The target is an outer membrane protein (OmpH-like) from Planctomycetota, and the binder is a nanobody, with residues numbered sequentially along each chain.

Target sequence: MKTQVAAAIAALMTIALVSSPAQAQNAAGANAQKYGVAVIDINYIFKNHANFKASMDAMKTDFQAVEAEVKGKQQQIVKAQEQKKSYQPGSAEFKQLDEQLVKMQAALQVDVTQKRKGLVEREAKIYYDTYVQVDQAIKYYAERQGIGVVLRFNGEGADPNNRESILRSINKAVHFQNKVDITPDVLALLNRQSTATPSTPTRR

Starting nanobody: QVQLQESGGGLVQAGGSLRLSCAASGNISSLIIMGWYRQAPGKEREFVAAIFGDGSIDYADSVKGRFTISRDNAKNTVYLQMNSLKPEDTAVYYCASIVNGYWGQGTQVTVSS

Structure prediction before any mutation:
């Protein structure tokens, strides 16, 4: 296949990127190899991580479906409550609807609790899987670049009009860095993805 | 949970060739960077090669020009073609999902002089 040579050409271009000293030290992290020290903004990584965003978007869609289902069941309960008002207290019809309403409300509460628990567990798993990916990407990059330590830092400046931003800036661990920020390079590694693939069913 | 299984190791004379395979199973949709590491007796595990989801490739300097990493997405398999083998290539070779932290059990490659 003639176009398989194009993959070899792309591999040569990739080799130049990973092995070329002229391109290995881009502006943000240019000094990290020289000093053996780097900083990384984890919050920025999570915000811009394509797989994390895709997973959270899928969970948002599922949350919306759960909310719509709950809303529909709540409407059924409201209709039954209005129907009960058309009967005399103590009648057979009133008692039957009252018993049905208790069952419907109990069933809805169980269903909502179980579905919300499932969403919380799924969110926690997305965060944990993303943390592992980020941690391993940092390790890979640092080892390939000869970086001995990577420190978490906050790359955002203080907002003088935002009290929480000011407090975070006062409490930051890294007050100065000069081109040892590997955030863009690590994010680029994490975002090198193949074509989208369908999710695998959860067994948990 | 992802499982990685290496195969294709063995004994070969210097100058010879071997092709390692790494079959991935389980929830493989998140496997962005696949690669090979090796560990010789008494030495630390070292990087050999990586292949990214976009098809880009990274090689250790010691294997450039001799080893080729490739990926068959239909088979969920990563390959390491090892040519012009040297006795210093003798090691246990591990397949890895580099950013997911999954590792195979390793396959022995022995290169005799």
């Amino acid at each position: 296949m003639k176009t398989q040579v194009a993959a070899a050409i792309a591999a040569l271009m990739t080799i130049a990127l990973v092995s070329s000293p002229a391109q290995a030290q881009n502006a943000a992290g240019a000094n990290a190899q020289k000093y053996g020290v780097a900083v990384i903004d984890i919050n920025y990584i999570f915000k811009n991580h394509a797989n994390f965003k895709a997973s959270m978007d899928a969970m948002k869609t599922d949350f919306q479906a759960v909310e719509a289902e709950v809303k529909g069941k709540q409407q059924q309960i409201v209709k039954a409550q209005e129907q009960k008002k058309s009967y005399q207290p103590g009648s057979a019809e009133f008692k039957q609807l009252d018993e049905q309403l208790v069952k419907m409300q109990a069933a809805l509460q169980v269903d909502v609790t179980q579905k919300r628990k499932g969403l919380v567990e799924r969110e926690a798993k997305i965060y944990y899987d993303t943390y592992v990916q980020v941690d391993q990407a940092i390790k890979y990059y640092a080892e390939r670049q000869g970086i001995g330590v990577v420190l978490r830092f906050n790359g955002e400046g203080a907002d003088p009009n935002n009290r929480e931003s000011i407090l975070r800036s006062i409490n930051k661990a890294v007050h100065f860095q000069n081109k040892v920020d590997i955030t863009p390079d690590v994010l680029a590694l994490l975002n090198r993805q193949s074509t989208a693939t369908p999710s695998t069913p959860t067994r948990r | 949970q992802v499982q990685l299984q290496e195969s294709g190791g063995g004994l070969v004379q210097a100058g010879g060739s071997l092709r390692l395979s790494c079959a991935a199973s389980g929830n493989i949709s998140s496997l962005i960077i696949m690669g090979w590491y090796r560990q010789a007796p008494g030495k630390e595990r070292e990087f050999v090669a990586a292949i990214f989801g976009d098809g880009s490739i990274d090689y250790a300097d010691s294997v450039k020009g001799r080893f080729t990493i490739s990926r068959d997405n239909a088979k969920n398999t990563v390959y390491l073609q090892m040519n012009s083998l040297k006795p210093e290539d003798t090691a246990v070779y591990y397949c890895a999902s580099i950013v997911n932290g999954y590792w195979g059990q390793g396959t022995q490659v022995t290169v005799s002089s």

Every structure and every binding effect described here is a computed prediction; nothing was measured at the bench.

## Mutant 1: N27K, I32T, G53Y and N100M

Judged against the running best, here the starting design, this four-substitution variant's predicted hold on the target is far looser, so none of the four is kept. Asn27, in CDR1, has no steady contact with the target beforehand. The other three make only slight ones: Ile32 (CDR1) with target residues that include Leu189, Leu190 and Arg192, Gly53 (CDR2) with Arg192 and Gln193, and Asn100 (CDR3) with Val132, Gln133 and Gln136. With all four changed, the model no longer settles on a believable placement for the nanobody, so there are no new contacts to read. One possible factor is that I32T puts a smaller, more polar side chain where a greasy one sat, but the four changes came together and the blame can't be divided.

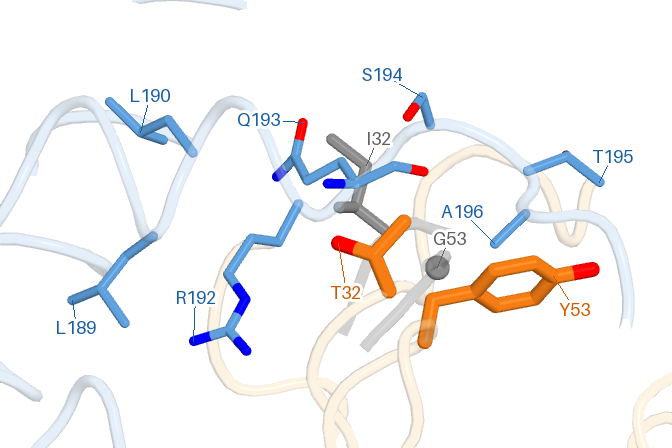
I32T and G53Y with target residues Leu189, Leu190, Arg192, Gln193, Ser194, Thr195 and Ala196; the old side chains are gray, the new ones orange and the target's residues blue. Only one of the repeated predictions is pictured each time, with dashes for its possible hydrogen bonds; some don't hold up in repeat predictions, and the text doesn't count them.

## Mutant 2: V99L

Predicted binding affinity following V99L turns out higher, and Leu99 joins the running best. Residue 99 sits in CDR3. The original Val99 rests against the target's Ala137, and Leu99 does the same, so the list of contacts doesn't change. Both side chains are hydrophobic, but leucine is slightly larger. A plausible reading is that the extra bulk covers more of a greasy patch, though the contacts alone don't prove it.

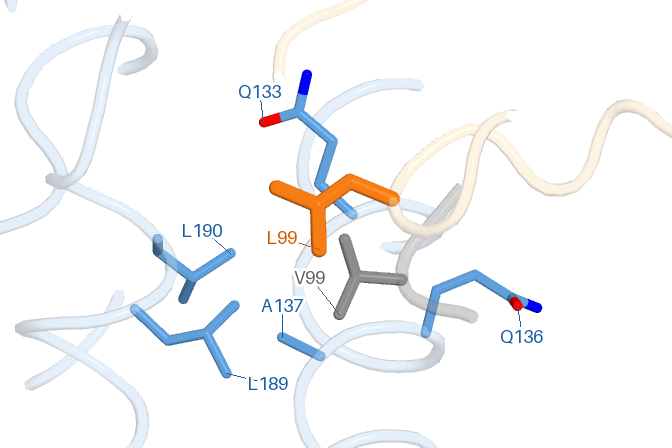
V99L with target residues Gln133, Gln136, Ala137, Leu189 and Leu190.

## Mutant 3: D54T

The sequence containing D54T is predicted to bind the target far more loosely, and Asp54 stays. This CDR2 residue lies against the target's Arg192 and forms a salt bridge with it, negative charge to positive. Threonine is polar but uncharged, so it can't form that salt bridge. With Thr54 in place, the model finds no reliable way to dock the nanobody at all. Losing the charge pair is the likeliest cause, since this is the only substitution made.

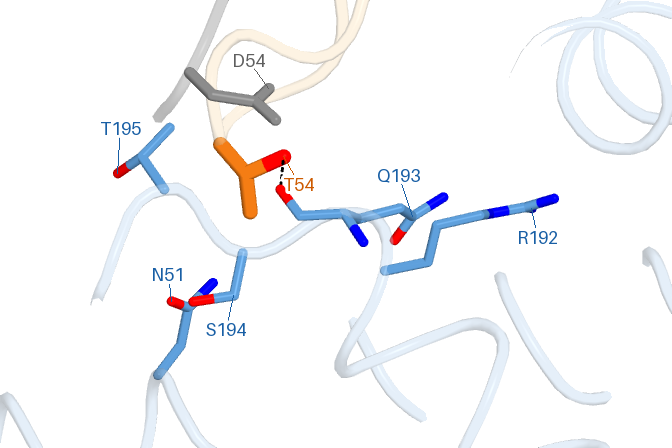
D54T with target residues Asn51, Arg192, Gln193, Ser194 and Thr195.

## Mutant 4: I32L

Swapping in I32L is predicted to leave the binder a stronger binder of the target, and Leu32 is carried forward alongside Leu99. In CDR1, Ile32 packs against the target's Gln193, and so does Leu32. The differences show up around it as the nanobody shifts. Neighboring Leu31 now packs on Gln193, and the backbone of Ile33 gains a hydrogen bond to the same residue, while Ala50 gives up its packing on Tyr140. Leucine and isoleucine are equally greasy and differ only in shape, so the gain probably comes from how the loop settles rather than from any new chemistry at position 32.

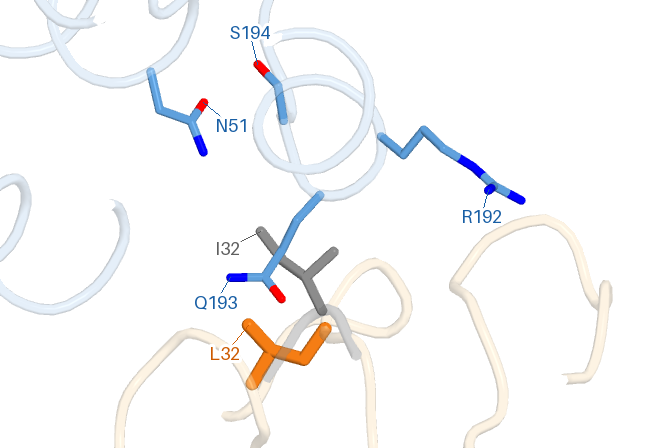
I32L with target residues Asn51, Arg192, Gln193 and Ser194.

## Mutant 5: L99Q

Judged against the running best, the L99Q variant's predicted hold on the target is far looser, and Leu99 stays. In the running best, Leu99 packs on the target's Ala137, Leu189, Leu190 and Gln193. Gln99 packs only on Gln133. The nanobody shifts too: Ile33 loses its backbone hydrogen bond to Gln193, and Asp54 loses its salt bridge with Arg192, though it still lies against that residue. Ala50 regains its packing on Tyr140, which is evidently not enough to compensate. A polar amide is a poor match for a largely hydrophobic patch, and that is the probable root of the loss.

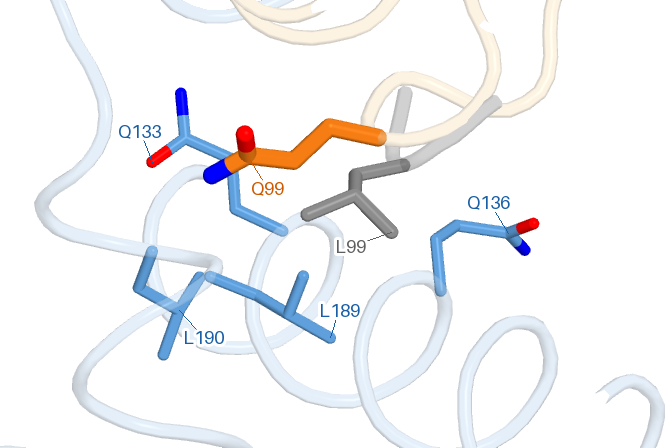
L99Q with target residues Gln133, Gln136, Leu189 and Leu190, the old binder laid onto the new pose.

## Mutant 6: F52Q, D54K, S56T and N100Y

Predicted binding affinity following these four substitutions turns out lower, and none is kept. Three are in CDR2. Phe52 packs on the target's Tyr140, Leu189 and Arg192, whereas Gln52 trades all of that for packing and a hydrogen bond with Gln193. Asp54 has its salt bridge with Arg192, and Lys54 only grazes Arg192 and Ser194. Ser56 gives up a hydrogen bond to Arg192, with Thr56 making no steady contact. In CDR3, Asn100 hydrogen-bonds to Gln193, while Tyr100 does little more than brush Val132 and Gln133. Setting a positive lysine near a positive arginine probably hurts, but the substitutions can't be separated here.

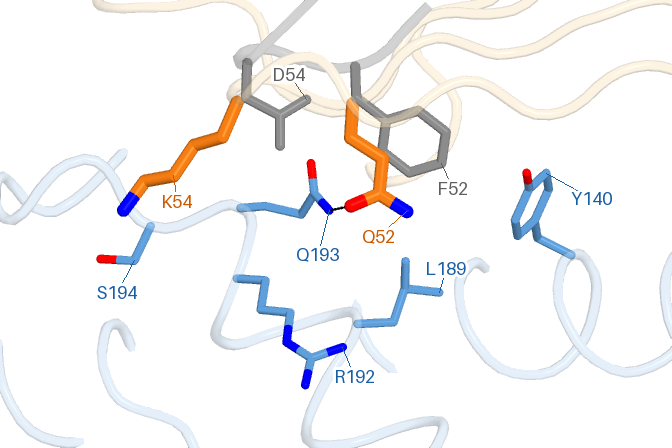
F52Q and D54K with target residues Tyr140, Leu189, Arg192, Gln193 and Ser194.

## Mutant 7: L31I, L32I, I57T and L99V

The sequence containing L31I, L32I, I57T and L99V is predicted to bind the target more loosely, so the running best is unchanged. Two of these substitutions, L32I and L99V, put back the starting design's residues. The nanobody takes up a different pose. In CDR1, Leu31 packs on the target's Gln193 and Thr195, but Ile31 makes only a faint contact with Gln136. Ile32 packs on Gln133, Gln136 and Gln193, and its backbone hydrogen-bonds to Gln136. In CDR2, Thr57 lightly touches Arg192, where Ile57 has no steady contact. In CDR3, Val99 packs on Gln136 and loses Leu99's contacts with Ala137, Leu189, Leu190 and Gln193. That smaller hydrophobic footprint may matter, but the result belongs to the set.

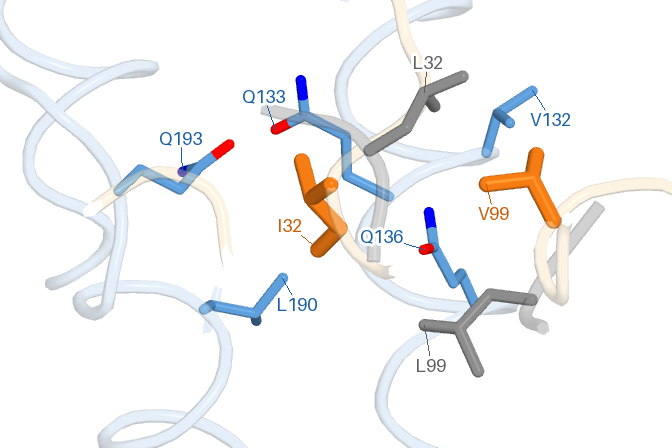
L99V and L32I with target residues Val132, Gln133, Gln136, Leu190 and Gln193, the old binder laid onto the new pose.

## Mutant 8: D58W

Swapping in D58W is predicted to leave the binder a far weaker binder of the target, and Asp58 stays. This CDR2 residue does two jobs, a hydrogen bond to the target's Tyr140 and a salt bridge with Arg144. Trp58 does neither. The nanobody moves to a different pose, in which the tryptophan packs on Phe63 and Gln64 instead. Tryptophan is large and uncharged, so it can't pair with the arginine, and the loss of that charge pair likely weighs heavily.

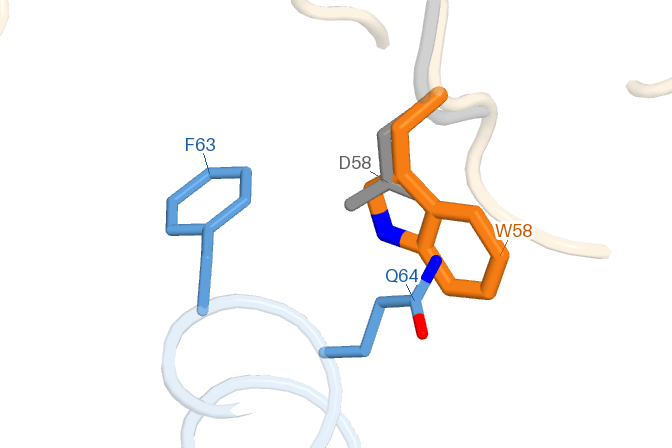
D58W with target residues Phe63 and Gln64, the old binder laid onto the new pose.

## Mutant 9: I33L

Judged against the running best, the I33L variant's predicted hold on the target is neither firmer nor looser, and Ile33 is retained. In CDR1, Ile33 packs on the target's Gln193 and hydrogen-bonds to it through its backbone. Leu33 packs on Tyr140 instead. As the pose shifts, Ala50 packs on Tyr140, Phe52 on Gln193 and Leu99 on Gln136, while Leu31 loses Gln193 and Leu99 loses Leu190. These gains and losses seem to balance, as might be expected when one greasy side chain replaces another of the same size.

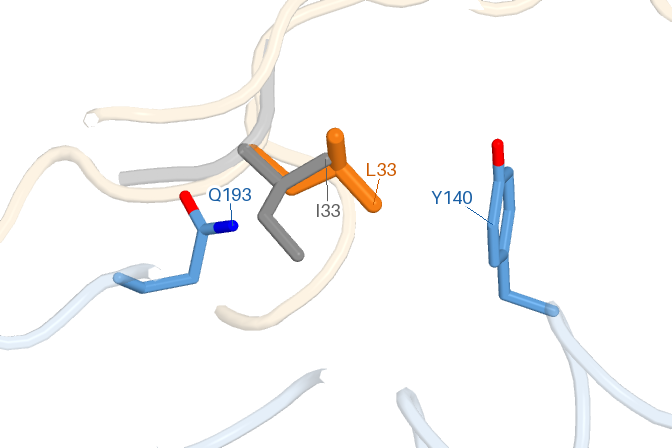
I33L with target residues Tyr140 and Gln193, the old binder laid onto the new pose.

## Mutant 10: S29N

Predicted binding affinity following S29N turns out essentially unchanged, and the substitution isn't carried forward. Ser29, in CDR1, has no steady contact with the target. Asn29 is a little longer and also polar, and it just reaches Thr195. So slight a touch probably adds too little to register.

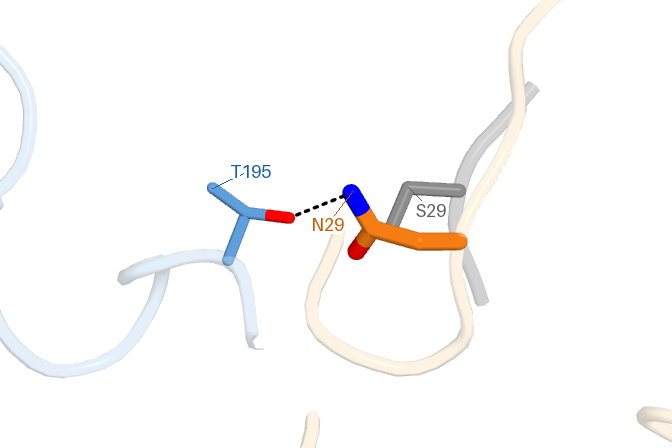
S29N with target residue Thr195.

## Mutant 11: L31Y

The sequence containing L31Y is predicted to bind the target with about the same tightness, and Leu31 stays in the running best. Leu31 packs on the target's Gln193 and Thr195. Tyr31, larger and aromatic, keeps both and adds Ser194, with a shift in the pose. The wider contact brings no predicted benefit, and the contacts don't explain why.

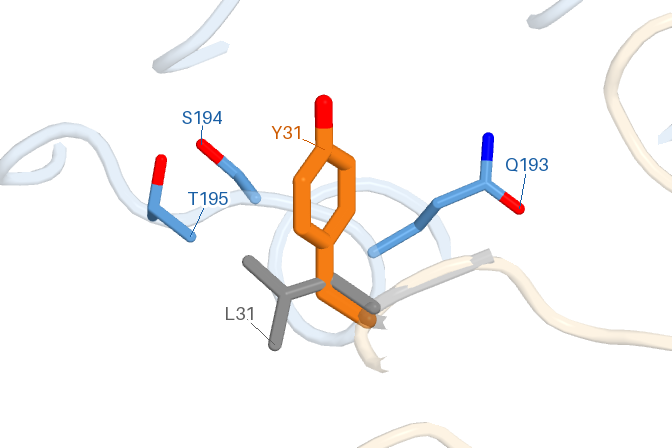
L31Y with target residues Gln193, Ser194 and Thr195, the old binder laid onto the new pose.

## Mutant 12: L31I, S56G, I57T and N100Q

Swapping in L31I, S56G, I57T and N100Q is predicted to leave the binder a stronger binder of the target, and all four are carried forward. In CDR1, Leu31 packs on the target's Gln193 and Thr195, while Ile31 packs on Ser194 and joins it through a backbone-to-backbone hydrogen bond. In CDR2, Ser56 loses its hydrogen bond to Arg192, leaving Gly56 with a slight touch, and residue 57 has no steady contact before or after. In CDR3, Gln100 keeps Asn100's hydrogen bond to Gln193.

The pose shifts as well. Ile33 now packs on Leu189 and Arg192 but gives up its backbone hydrogen bond to Gln193. Ala50 packs on Tyr140, and Leu99 leaves Leu189. The new contacts around Ile31 and Ile33 may outweigh the losses, but no single substitution can claim the gain.

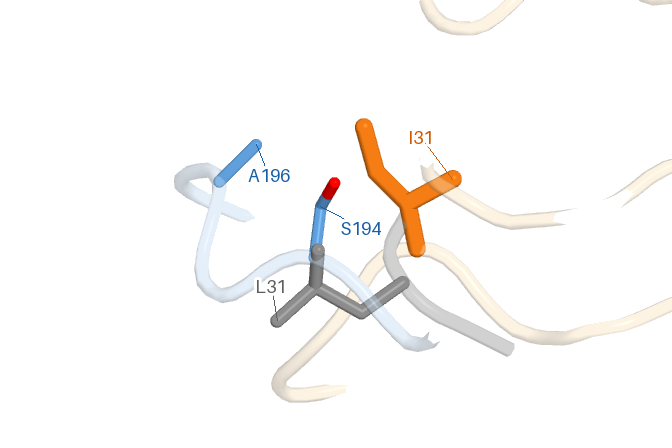
L31I with target residues Ser194 and Ala196, the old binder laid onto the new pose.

## Mutant 13: D58Q

Judged against the running best, the D58Q variant's predicted hold on the target is far looser, and Asp58 stays. Gln58 keeps the hydrogen bond to the target's Tyr140 and adds packing on Gln23, but the salt bridge with Arg144 is gone. Nearby, Tyr59 loses its backbone hydrogen bond to Arg144, and Ile33 loses its packing on Arg192 and Gln193. Glutamine is polar but neutral, so the missing negative charge is the likeliest problem: the hydrogen bond to Tyr140 survives and doesn't rescue the variant.

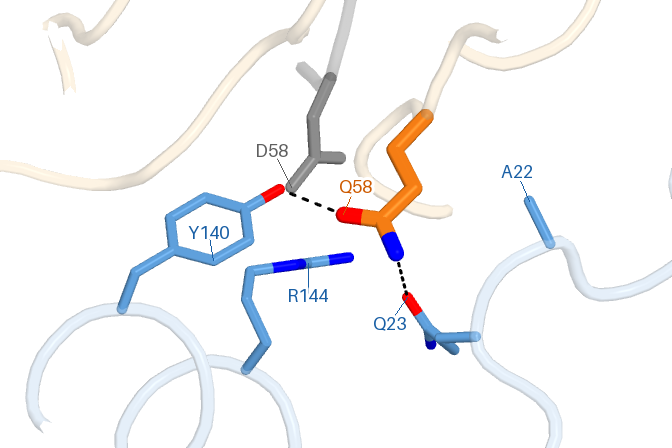
D58Q with target residues Ala22, Gln23, Tyr140 and Arg144.

## Mutant 14: G26D, S30V, D54L and G101E

Predicted binding affinity following G26D, S30V, D54L and G101E turns out far lower, and all four are dropped. Before the change, Asp54 holds its salt bridge with the target's Arg192. Ser30, in CDR1, has light contacts with Gln193, Ser194, Ala196 and Pro198, Gly101 in CDR3 skims Gln136, and Gly26 in CDR1 has no steady contact. Afterward, the model offers no trustworthy placement. Leucine can't pair with an arginine's charge, so D54L is a reasonable suspect, though the other three may contribute.

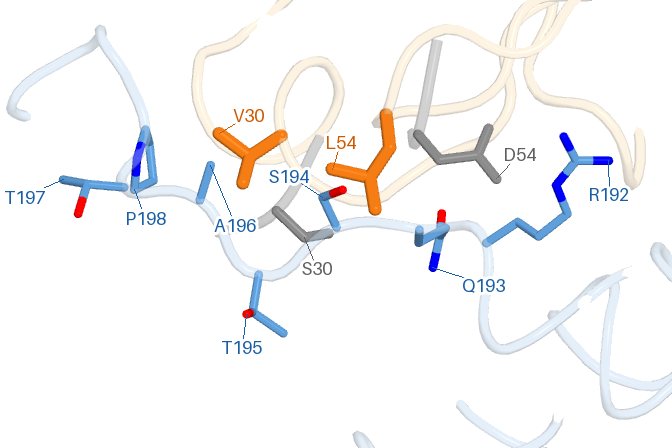
D54L and S30V with target residues Arg192, Gln193, Ser194, Thr195, Ala196, Thr197 and Pro198, the variant laid onto the earlier design's pose.

## Mutant 15: L99F

The sequence containing L99F is predicted to bind the target more loosely, and Leu99 stays. Leu99 packs on the target's Gln133, Ala137, Leu190 and Gln193. Phe99 packs on Ala137, Tyr140, Leu189 and Leu190, so it still has hydrophobic company. Asp54 even gains packing and a backbone-to-backbone hydrogen bond with Arg192. But Ile33 loses Leu189 and Arg192, and Gln100 loses its hydrogen bond to Gln193. The bulkier ring may be pushing its neighbors out of place.

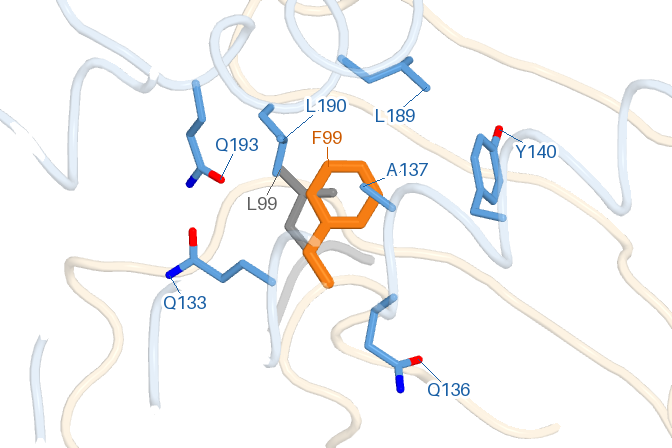
L99F with target residues Gln133, Gln136, Ala137, Tyr140, Leu189, Leu190 and Gln193.

## The best design

The overall best is the running best set by mutant 12. It differs from the start by L31I, I32L, S56G, I57T, V99L and N100Q, and its predicted binding is far stronger than the starting design's. Confidence in its modelled interface is moderate.

Final nanobody: QVQLQESGGGLVQAGGSLRLSCAASGNISSILIMGWYRQAPGKEREFVAAIFGDGGTDYADSVKGRFTISRDNAKNTVYLQMNSLKPEDTAVYYCASILQGYWGQGTQVTVSS

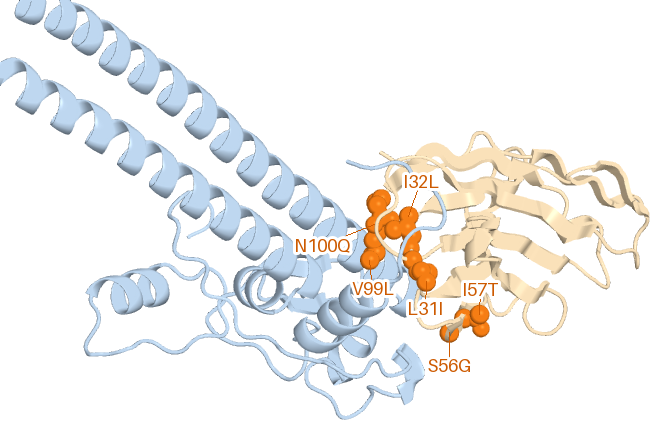
The whole final complex, with the target in pale blue, the binder in pale orange and the side chains that differ from the start as orange spheres.

## What this target wants from a binder

The predictions favor two negative charges in CDR2. Asp58 faces the target's Arg144 and Tyr140, and both neutral replacements tried there, tryptophan and glutamine, fare far worse. Asp54 faces Arg192. Threonine alone is far worse there, and lysine and leucine each appear only in losing groups.

They also favor a mid-sized hydrophobic side chain at position 99, against the patch around Ala137 and Leu190. Leucine beats valine, while glutamine is far worse and phenylalanine is worse. At position 32, leucine beats isoleucine, and threonine appears only in a losing group. Position 33 accepts isoleucine or leucine about equally.

Other positions are less certain. Phe52 packs on Tyr140, Leu189 and Arg192 and is worth keeping, though its only replacement, glutamine, came with other changes. Position 31 tolerates leucine or tyrosine, and isoleucine appears in both a winning and a losing group. Gln100 hydrogen-bonds to Gln193 in the best design, but its own share of the gain is unknown.

Above all, the predictions advise against removing the charge at 54 or 58, or placing a polar side chain at 99.